# Substitutions in a minibinder against an Alteromonadales DUF4313 protein

Our target was a DUF4313 domain-containing protein from Alteromonadales.

Target sequence: MNVLFNGEKVALKISRGYRHMPKQPFIEAFCLDGEPYASVTVCIPNVSLGEDETVLDTNNIPDSLHSLVESGCVEYSGRTVRSGFCEYPVVRVLAPIK

Starting minibinder: NALIERIVDEAVEKLERNFNLEGRLERARTSNTARRPLRRFEKAASRLVEAAFSFFGLEIGESLVAEILRRIFERFPEYRELEELARREAAAQ

In silico complex, binder last:
């Protein structure tokens, strides 16, 4: 699945999950030549997440919420979570998770 | 300067989590196509400092922002090496 991050086309890999949160979806982005672009999601300790929910690192990729919602990859949950001095949106993954 | 150290430490922790500069550096040493995490890394660092200033209710001063960013980048020797490789690549063109 390809989306635009910062005007650059990237390919997404969606998997389950983090070592300490094995049910939380983990989204990685790759440049089209296969080079790693970024980790799209972030794992925040002690965050309560619903089924198929994950947290977008909008500090690293500011337009990720917009781009992923517009592509149908995720839906915005309507809430954010705080990690230190940053606030991040919680989303539900709609695309297939491996 | 405890507040400044707190900002630097948290920014470093978040940047370490979000970027694999060591792996990027390894690939950059073997490739002449430096696809540049540097711009995104620098922007991410700047956004972390802005978020900290907003969170703590601090006024943005250019010299203080620059000092904090300098301290953040000092914690990433791989960033300096990646910057140097990019500079040499630009000079070779």
């Amino acid at each position: 699945m390809n989306v635009l991050f910062n005007g650059e086309k990237v390919a997404l890999k969606i998997s389950r999950g983090y070592r300490h949160m094995p049910k939380q979806p983990f989204i990685e982005a790759f440049c089209l030549d296969g080079e790693p672009y970024a980790s799209v999601t972030v794992c925040i300790p002690n965050v309560s997440l619903g089924e198929d929910e994950t947290v977008l690192d909008t500090n690293n990729i500011p337009d990720s919420l917009h781009s992923l919602v517009e592509s149908g990859c995720v839906e915005y949950s309507g809430r954010t979570v705080r990690s230190g001095f940053c606030e991040y949106p919680v989303v539900r993954v709609l695309a297939p998770i491996k | 300067n405890a507040l400044i150290e707190r900002i630097v430490d948290e920014a470093v922790e978040k940047l370490e989590r979000n970027f694999n500069l060591e792996g990027r550096l390894e690939r950059a040493r073997t490739s002449n196509t430096a696809r540049r995490p540097l711009r995104r890394f620098e922007k991410a660092a700047s956004r972390l400092v802005e978020a900290a200033f907003s969170f703590f209710g601090l006024e943005i001063g250019e010299s203080l922002v620059a000092e904090i960013l300098r301290r953040i980048f000092e914690r990433f020797p791989e960033y300096r090496e990646l910057e140097e490789l990019a500079r040499r690549e630009a000079a070779a063109q």

Every structure and binding change you will meet here is a computer prediction, not an experimental observation.

## Ala11 to Leu

We began with Ala11 to Leu in the binder's first helix, and predicted affinity decreased sharply. Alanine had made no steady contact. Leucine reached target Phe85, but neighbouring binder Glu10 lost its hydrogen bond to that residue's backbone, so the extra bulk may have disturbed the fit. The starting design remained the parent sequence, our best so far.

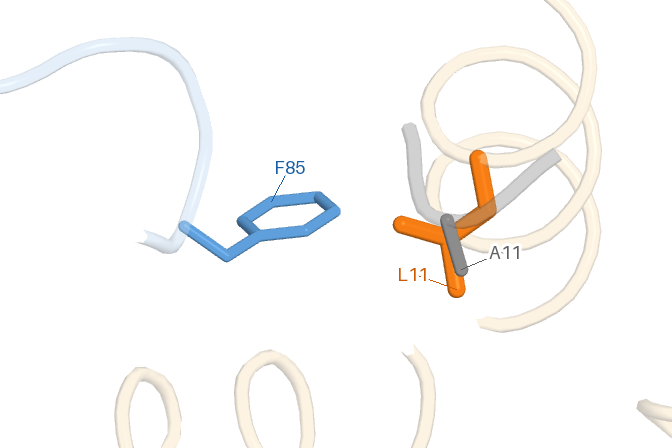
Ala11 to Leu near target Phe85, with the old side chain gray, the new one orange and target residues blue. Dashes in these pictures mark polar contacts in a single prediction; the discussion ignores those that don't recur across predictions.

## Lys14 to Asn, Arg24 to Gln, Ala52 to Pro

These substitutions together were predicted to be severely damaging. Binder Lys14 had hydrogen-bonded to target Ser83, Arg24 to the backbone of target Pro36 and Tyr37, and Ala52 had rested against target Phe85. The variant could not be placed reliably, leaving us no new contacts to interpret.

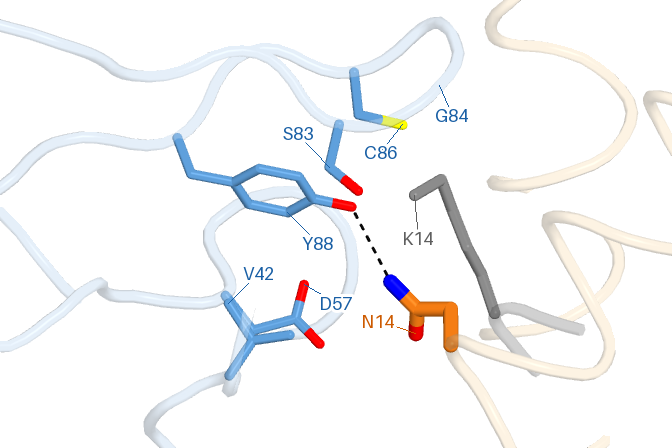
Lys14 to Asn, with target Asp57, Ser83, Cys86 and Tyr88.

## Glu10 to Asp, Phe19 to Gln, Arg35 to Gln

This step was predicted to be tolerated, with computed binding about level. The binder's shorter Asp10 still touched target Phe85 but lost the backbone hydrogen bond. Loop residue 19 traded packing against target Asn60 for a hydrogen bond, while binder position 35 had no lasting contact either way. We kept the parent sequence.

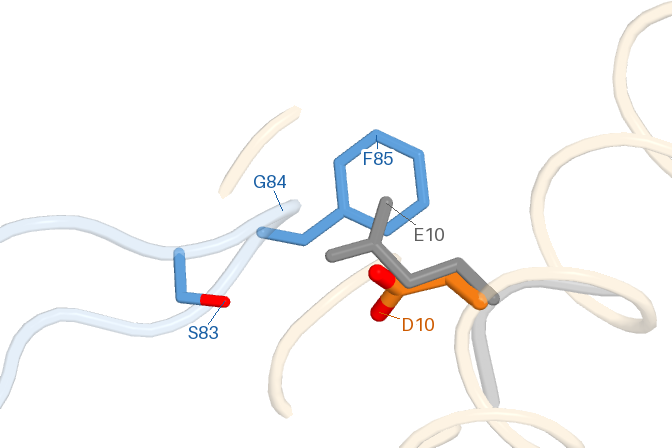
Glu10 to Asp, with target Ser83, Gly84 and Phe85.

## Arg27 to Phe

With Arg27 to Phe, in the second helix, predicted affinity increased. Arginine had leaned on target Pro36 alone, whereas phenylalanine lay across Gly34, Glu35 and Pro36. A flat ring probably suited the exposed backbone and proline of this loop. Binder Arg17 and Asn18 also gained contacts with target Pro45 and Val42, respectively. This variant became the parent sequence.

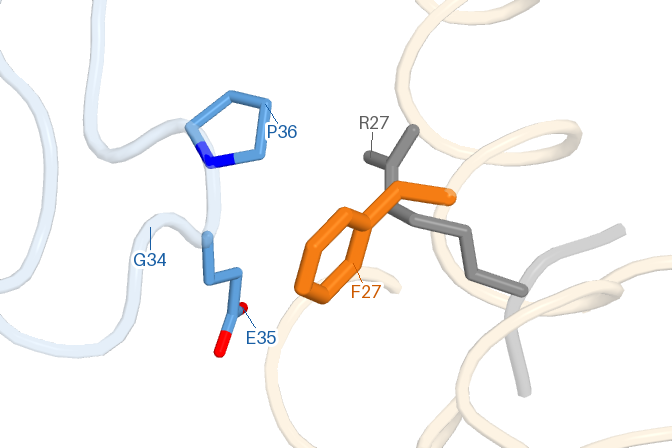
Arg27 to Phe, with target Gly34, Glu35 and Pro36.

## Glu10 to Asp, Arg36 to Gln, Leu48 to Val

Here the modelled interaction got much weaker. Binder Asp10 again missed the backbone of target Phe85. In the third helix, Gln36 offered a neutral hydrogen bond to target Glu35, where arginine had formed salt bridges with Asp33 and Glu35. Binder Val48, like leucine, only grazed the target. Lost charge pairing was a plausible cause, but it was not tested alone.

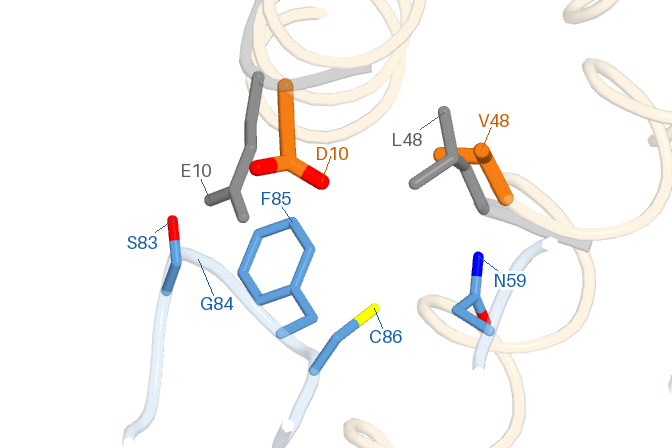
Glu10 to Asp and Leu48 to Val, with target Asn59, Gly84, Phe85 and Cys86.

## Leu48 to Asn

On its own, Leu48 to Asn was predicted to weaken binding greatly. Leucine had merely brushed target Asn59 and Cys86, so its direct contacts explained little. However, binder Glu10 and Lys14 lost their hydrogen bonds to target Phe85 and Ser83. Perhaps the nonpolar side chain had helped hold the binder's helices in position.

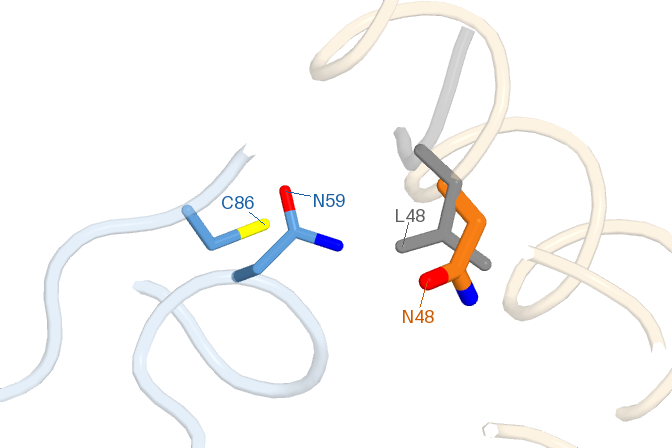
Leu48 to Asn, with target Asn59 and Cys86.

## Arg40 to His, Ala44 to Ser, Phe56 to Met

Computed binding went down steeply with these third-helix substitutions. Binder Ser44 gained a hydrogen bond to target Asn60, and Met56 reached target Phe85. But His40, though still against target Tyr37, replaced arginine's salt bridges to target Glu8 and Glu35 with a hydrogen bond to Glu8. A shorter, mostly neutral side chain may have suited that acidic patch poorly, although we could not separate the effects.

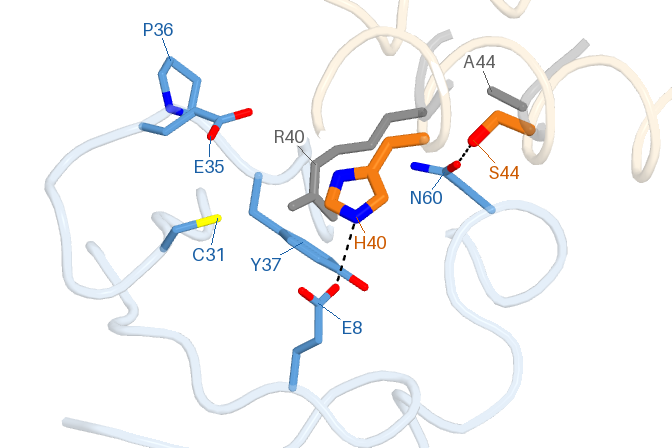
Arg40 to His and Ala44 to Ser, with target Glu8, Glu35, Tyr37 and Asn60.

## Ala52 to Pro

Ala52 to Pro alone was predicted to be highly damaging. Proline kept alanine's contact with target Phe85, yet binder Glu10 lost its hold on target Gly84 and the Phe85 backbone. Proline cannot donate a helical backbone hydrogen bond, so it probably distorted the third helix.

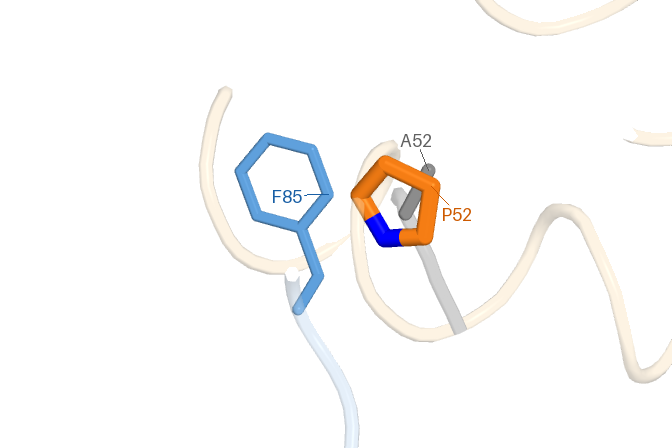
Ala52 to Pro, with target Phe85.

## Lys14 to Glu, Arg24 to Val, Phe27 to Met

Predicted affinity decreased drastically in this step, and no trustworthy binding arrangement emerged. The binder had given up the lysine that bonded to target Ser83, the arginine that bonded to the target backbone at Pro36 and Tyr37, and the ring covering target Gly34 to Pro36. Any of those losses could have mattered.

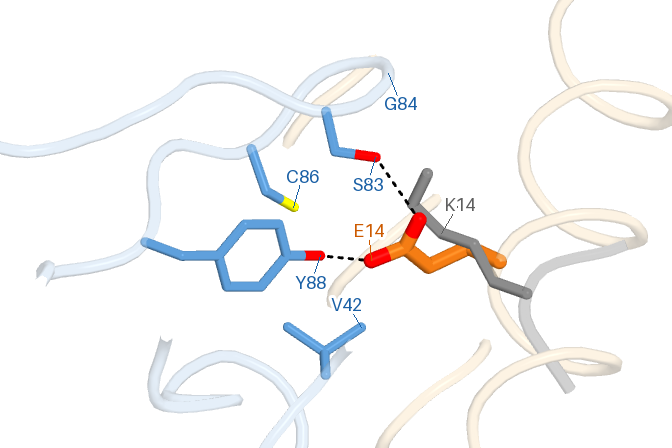
Lys14 to Glu, with target Ser83, Gly84, Cys86 and Tyr88.

## Thr33 to Ala, Pro37 to Gln, Phe55 to Tyr

This combination was predicted to strengthen binding. The binder's loop residue Ala33 settled against target Glu35, where threonine had made no steady contact. In the third helix, Gln37 hydrogen-bonded to target Glu35 and the Pro36 backbone, which the binder's proline had no donor to do. Tyr55 preserved the aromatic packing against target Arg82 and Phe85. The new hydrogen bonds offered a likely explanation, though no substitution was isolated. We carried all three into the parent sequence.

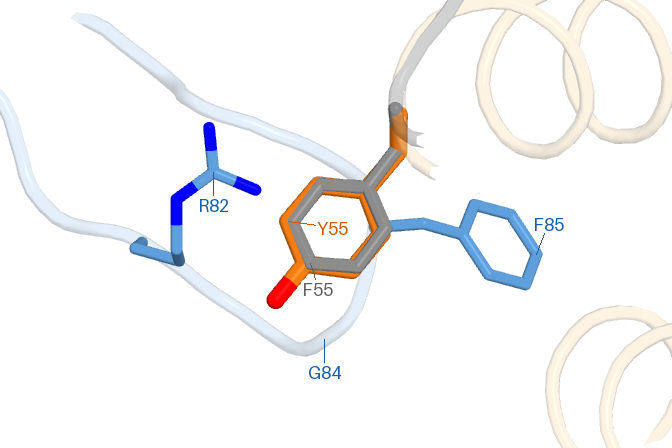
Phe55 to Tyr, with target Arg82, Gly84 and Phe85.

## Glu10 to Asp, Asn18 to Ala, Leu48 to Asn

With these substitutions, computed binding went far down. Binder Asp10 lacked the bond to the target's Phe85 backbone, and Ala18 lost asparagine's contacts with target Val42 and Cys43. Binder Leu48, which by now packed against target Phe85, gave way to an asparagine bonded to target Asn59. That substitution had already been costly alone in an earlier parent sequence.

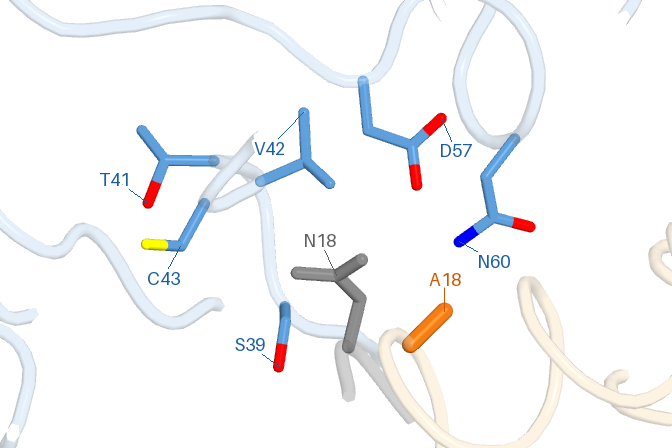
Asn18 to Ala, with target Ser39, Val42 and Cys43.

## Asn18 to Ala

Taken alone, Asn18 to Ala made the modelled interaction much weaker. This first-helix asparagine had packed against target Val42 and hydrogen-bonded to the Cys43 backbone, while its own backbone bonded to target Ser39. Alanine made only glancing contact, suggesting that the amide had anchored the helix against this target loop.

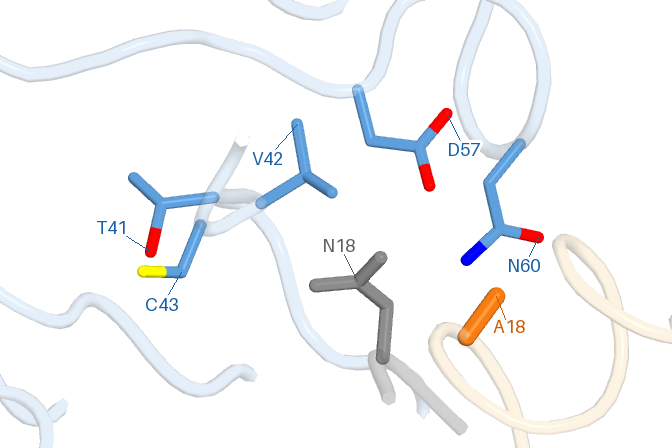
Asn18 to Ala, with target Thr41, Val42, Cys43 and Asn60.

## Tyr55 to Asp

Tyr55 to Asp was predicted to weaken binding substantially. Aspartate formed a salt bridge with target Arg82 and still touched Phe85, but tyrosine had packed against both. An exposed charge pair apparently could not replace the broad surface of an aromatic ring.

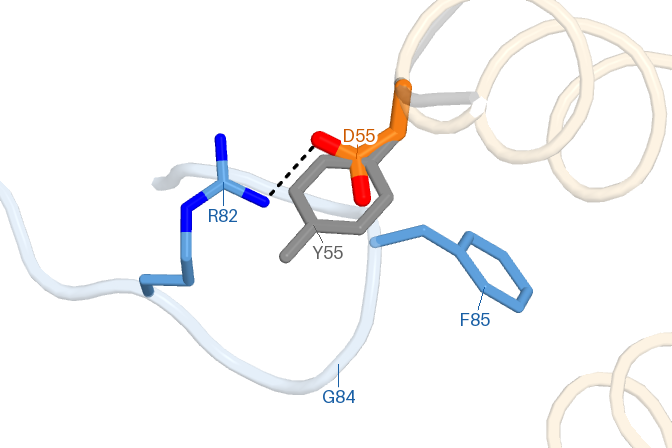
Tyr55 to Asp, with target Arg82, Gly84 and Phe85.

## Lys14 to Asn, Arg24 to Gln, Ala52 to Pro

When this set returned in the current parent sequence, predicted affinity again decreased sharply. Binder Lys14 and Arg24 had been bonding to target Ser83 and Tyr37, and without them, and with Pro52, the complex could not be modelled with confidence. Given its earlier effect, the proline alone might have accounted for much of the drop.

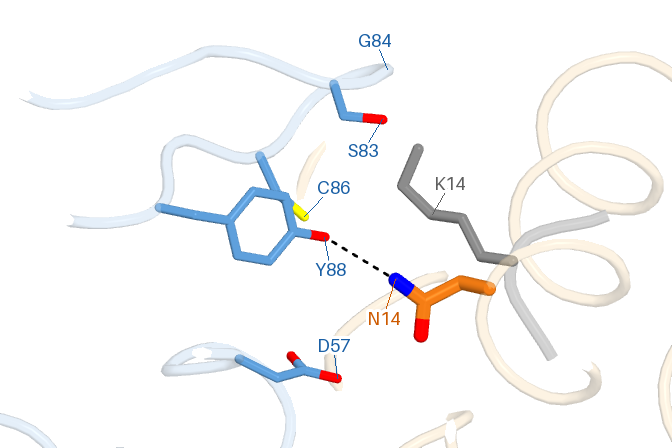
Lys14 to Asn, with target Asp57, Ser83, Cys86 and Tyr88.

## Arg6 to Glu, Asn18 to Ala, Ala52 to Pro

This step was predicted to be very damaging. The binder's first helix made a new contact with target Phe85 through Glu6, and Pro52 still touched that ring, but binder Glu10 let go of it. Binder Ala18 again lost target Val42 and Cys43. Since Ala18 and Pro52 had each fared badly alone, we learned little about Glu6.

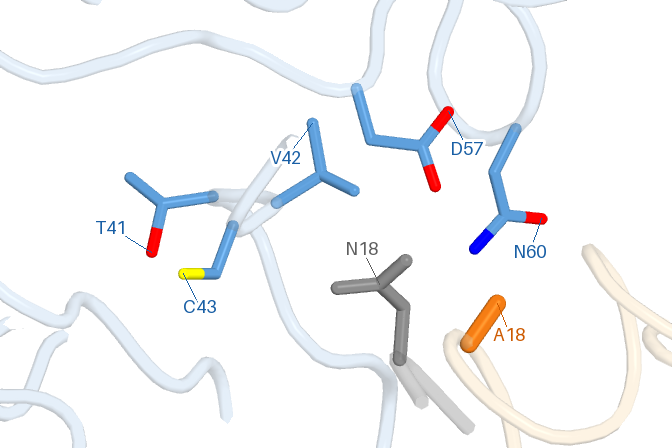
Asn18 to Ala, with target Thr41, Val42, Cys43 and Asp57.

## Gln37 to Lys

Computed binding went down a long way with Gln37 to Lys. Lysine made a salt bridge with target Glu35 but lost glutamine's hydrogen bond to the Pro36 backbone, and binder Phe27 slipped off target Gly34. Binder Arg36 and Arg40 were already paired with that glutamate, so another positive charge may have crowded the site.

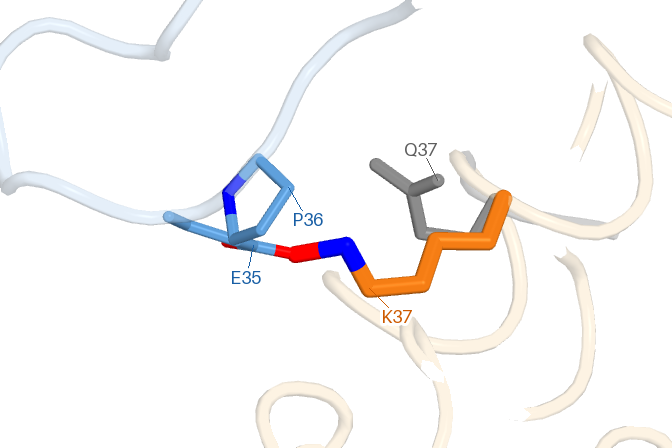
Gln37 to Lys, with target Glu35 and Pro36 and the old binder laid onto the new pose.

## Glu10 to Ala, Arg36 to Lys, Arg47 to Trp

The modelled interaction got far weaker with this combination. Binder Lys36 kept the salt bridge to target Glu35. In the third helix, Trp47 covered target Asn59, Asn60 and Pro62 as arginine had, but lost the hydrogen bond to the Asn60 backbone. Binder Ala10 could not bond to the target's Phe85 backbone, and Lys14 left target Ser83. These polar losses may have contributed jointly.

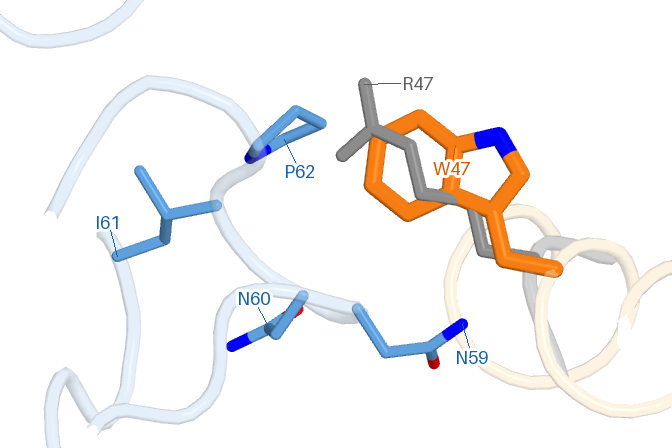
Arg47 to Trp, with target Asn59, Asn60, Ile61 and Pro62.

## Ala44 to Leu

Ala44 to Leu decreased predicted affinity. Alanine had scarcely reached target Asn60, while leucine pressed against Asn59 and Asn60. Binder Arg47, a helical turn away, lost its contacts with target Asn59, so the larger side chain probably displaced a useful neighbour.

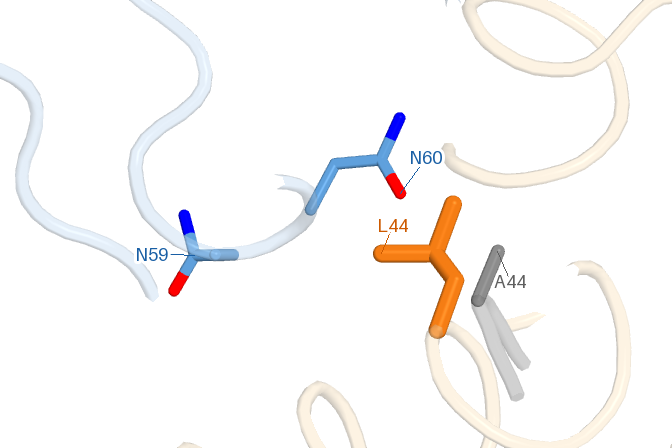
Ala44 to Leu, with target Asn59 and Asn60.

## What this target wants from a binder

The best design carried Arg27 to Phe, Thr33 to Ala, Pro37 to Gln and Phe55 to Tyr. Its interface was modelled with confidence, and its predicted binding was far stronger than the starting design's.

Final sequence: NALIERIVDEAVEKLERNFNLEGRLEFARTSNAARRQLRRFEKAASRLVEAAFSYFGLEIGESLVAEILRRIFERFPEYRELEELARREAAAQ

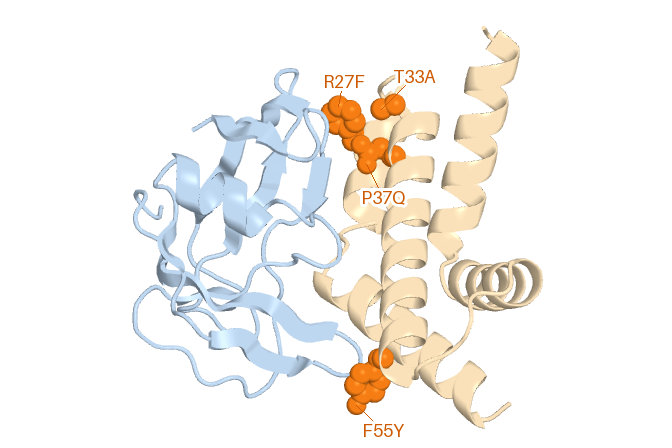
The final complex, with the target pale blue, the binder pale orange and side chains that differ from the start as orange spheres.

So what did the predictions favor? At the target's Gly34 to Tyr37 stretch, they favored an aromatic ring at binder position 27 and a neutral amide at 37, with binder Arg24 bonding to the backbone and Arg36 and Arg40 pairing with target Glu35. Around target Arg82 and Phe85, they favored an aromatic binder residue 55, nonpolar Leu48 and small Ala52, with binder Glu10 and Lys14 supplying hydrogen bonds. Binder Asn18 was favored against target Val42 and Cys43, while binder Arg47 covered target Asn59 to Pro62. The arginines at 24, 36, 40 and 47, Glu10 and Lys14 were changed only in combinations, so their individual importance remained uncertain.

The predictions argued against leucine's bulk at binder positions 11 and 44, proline at 52, asparagine at 48 and trimming Asn18 to alanine. They also disfavored trading a fitted ring or amide, at binder position 55 or 37, for a new salt bridge.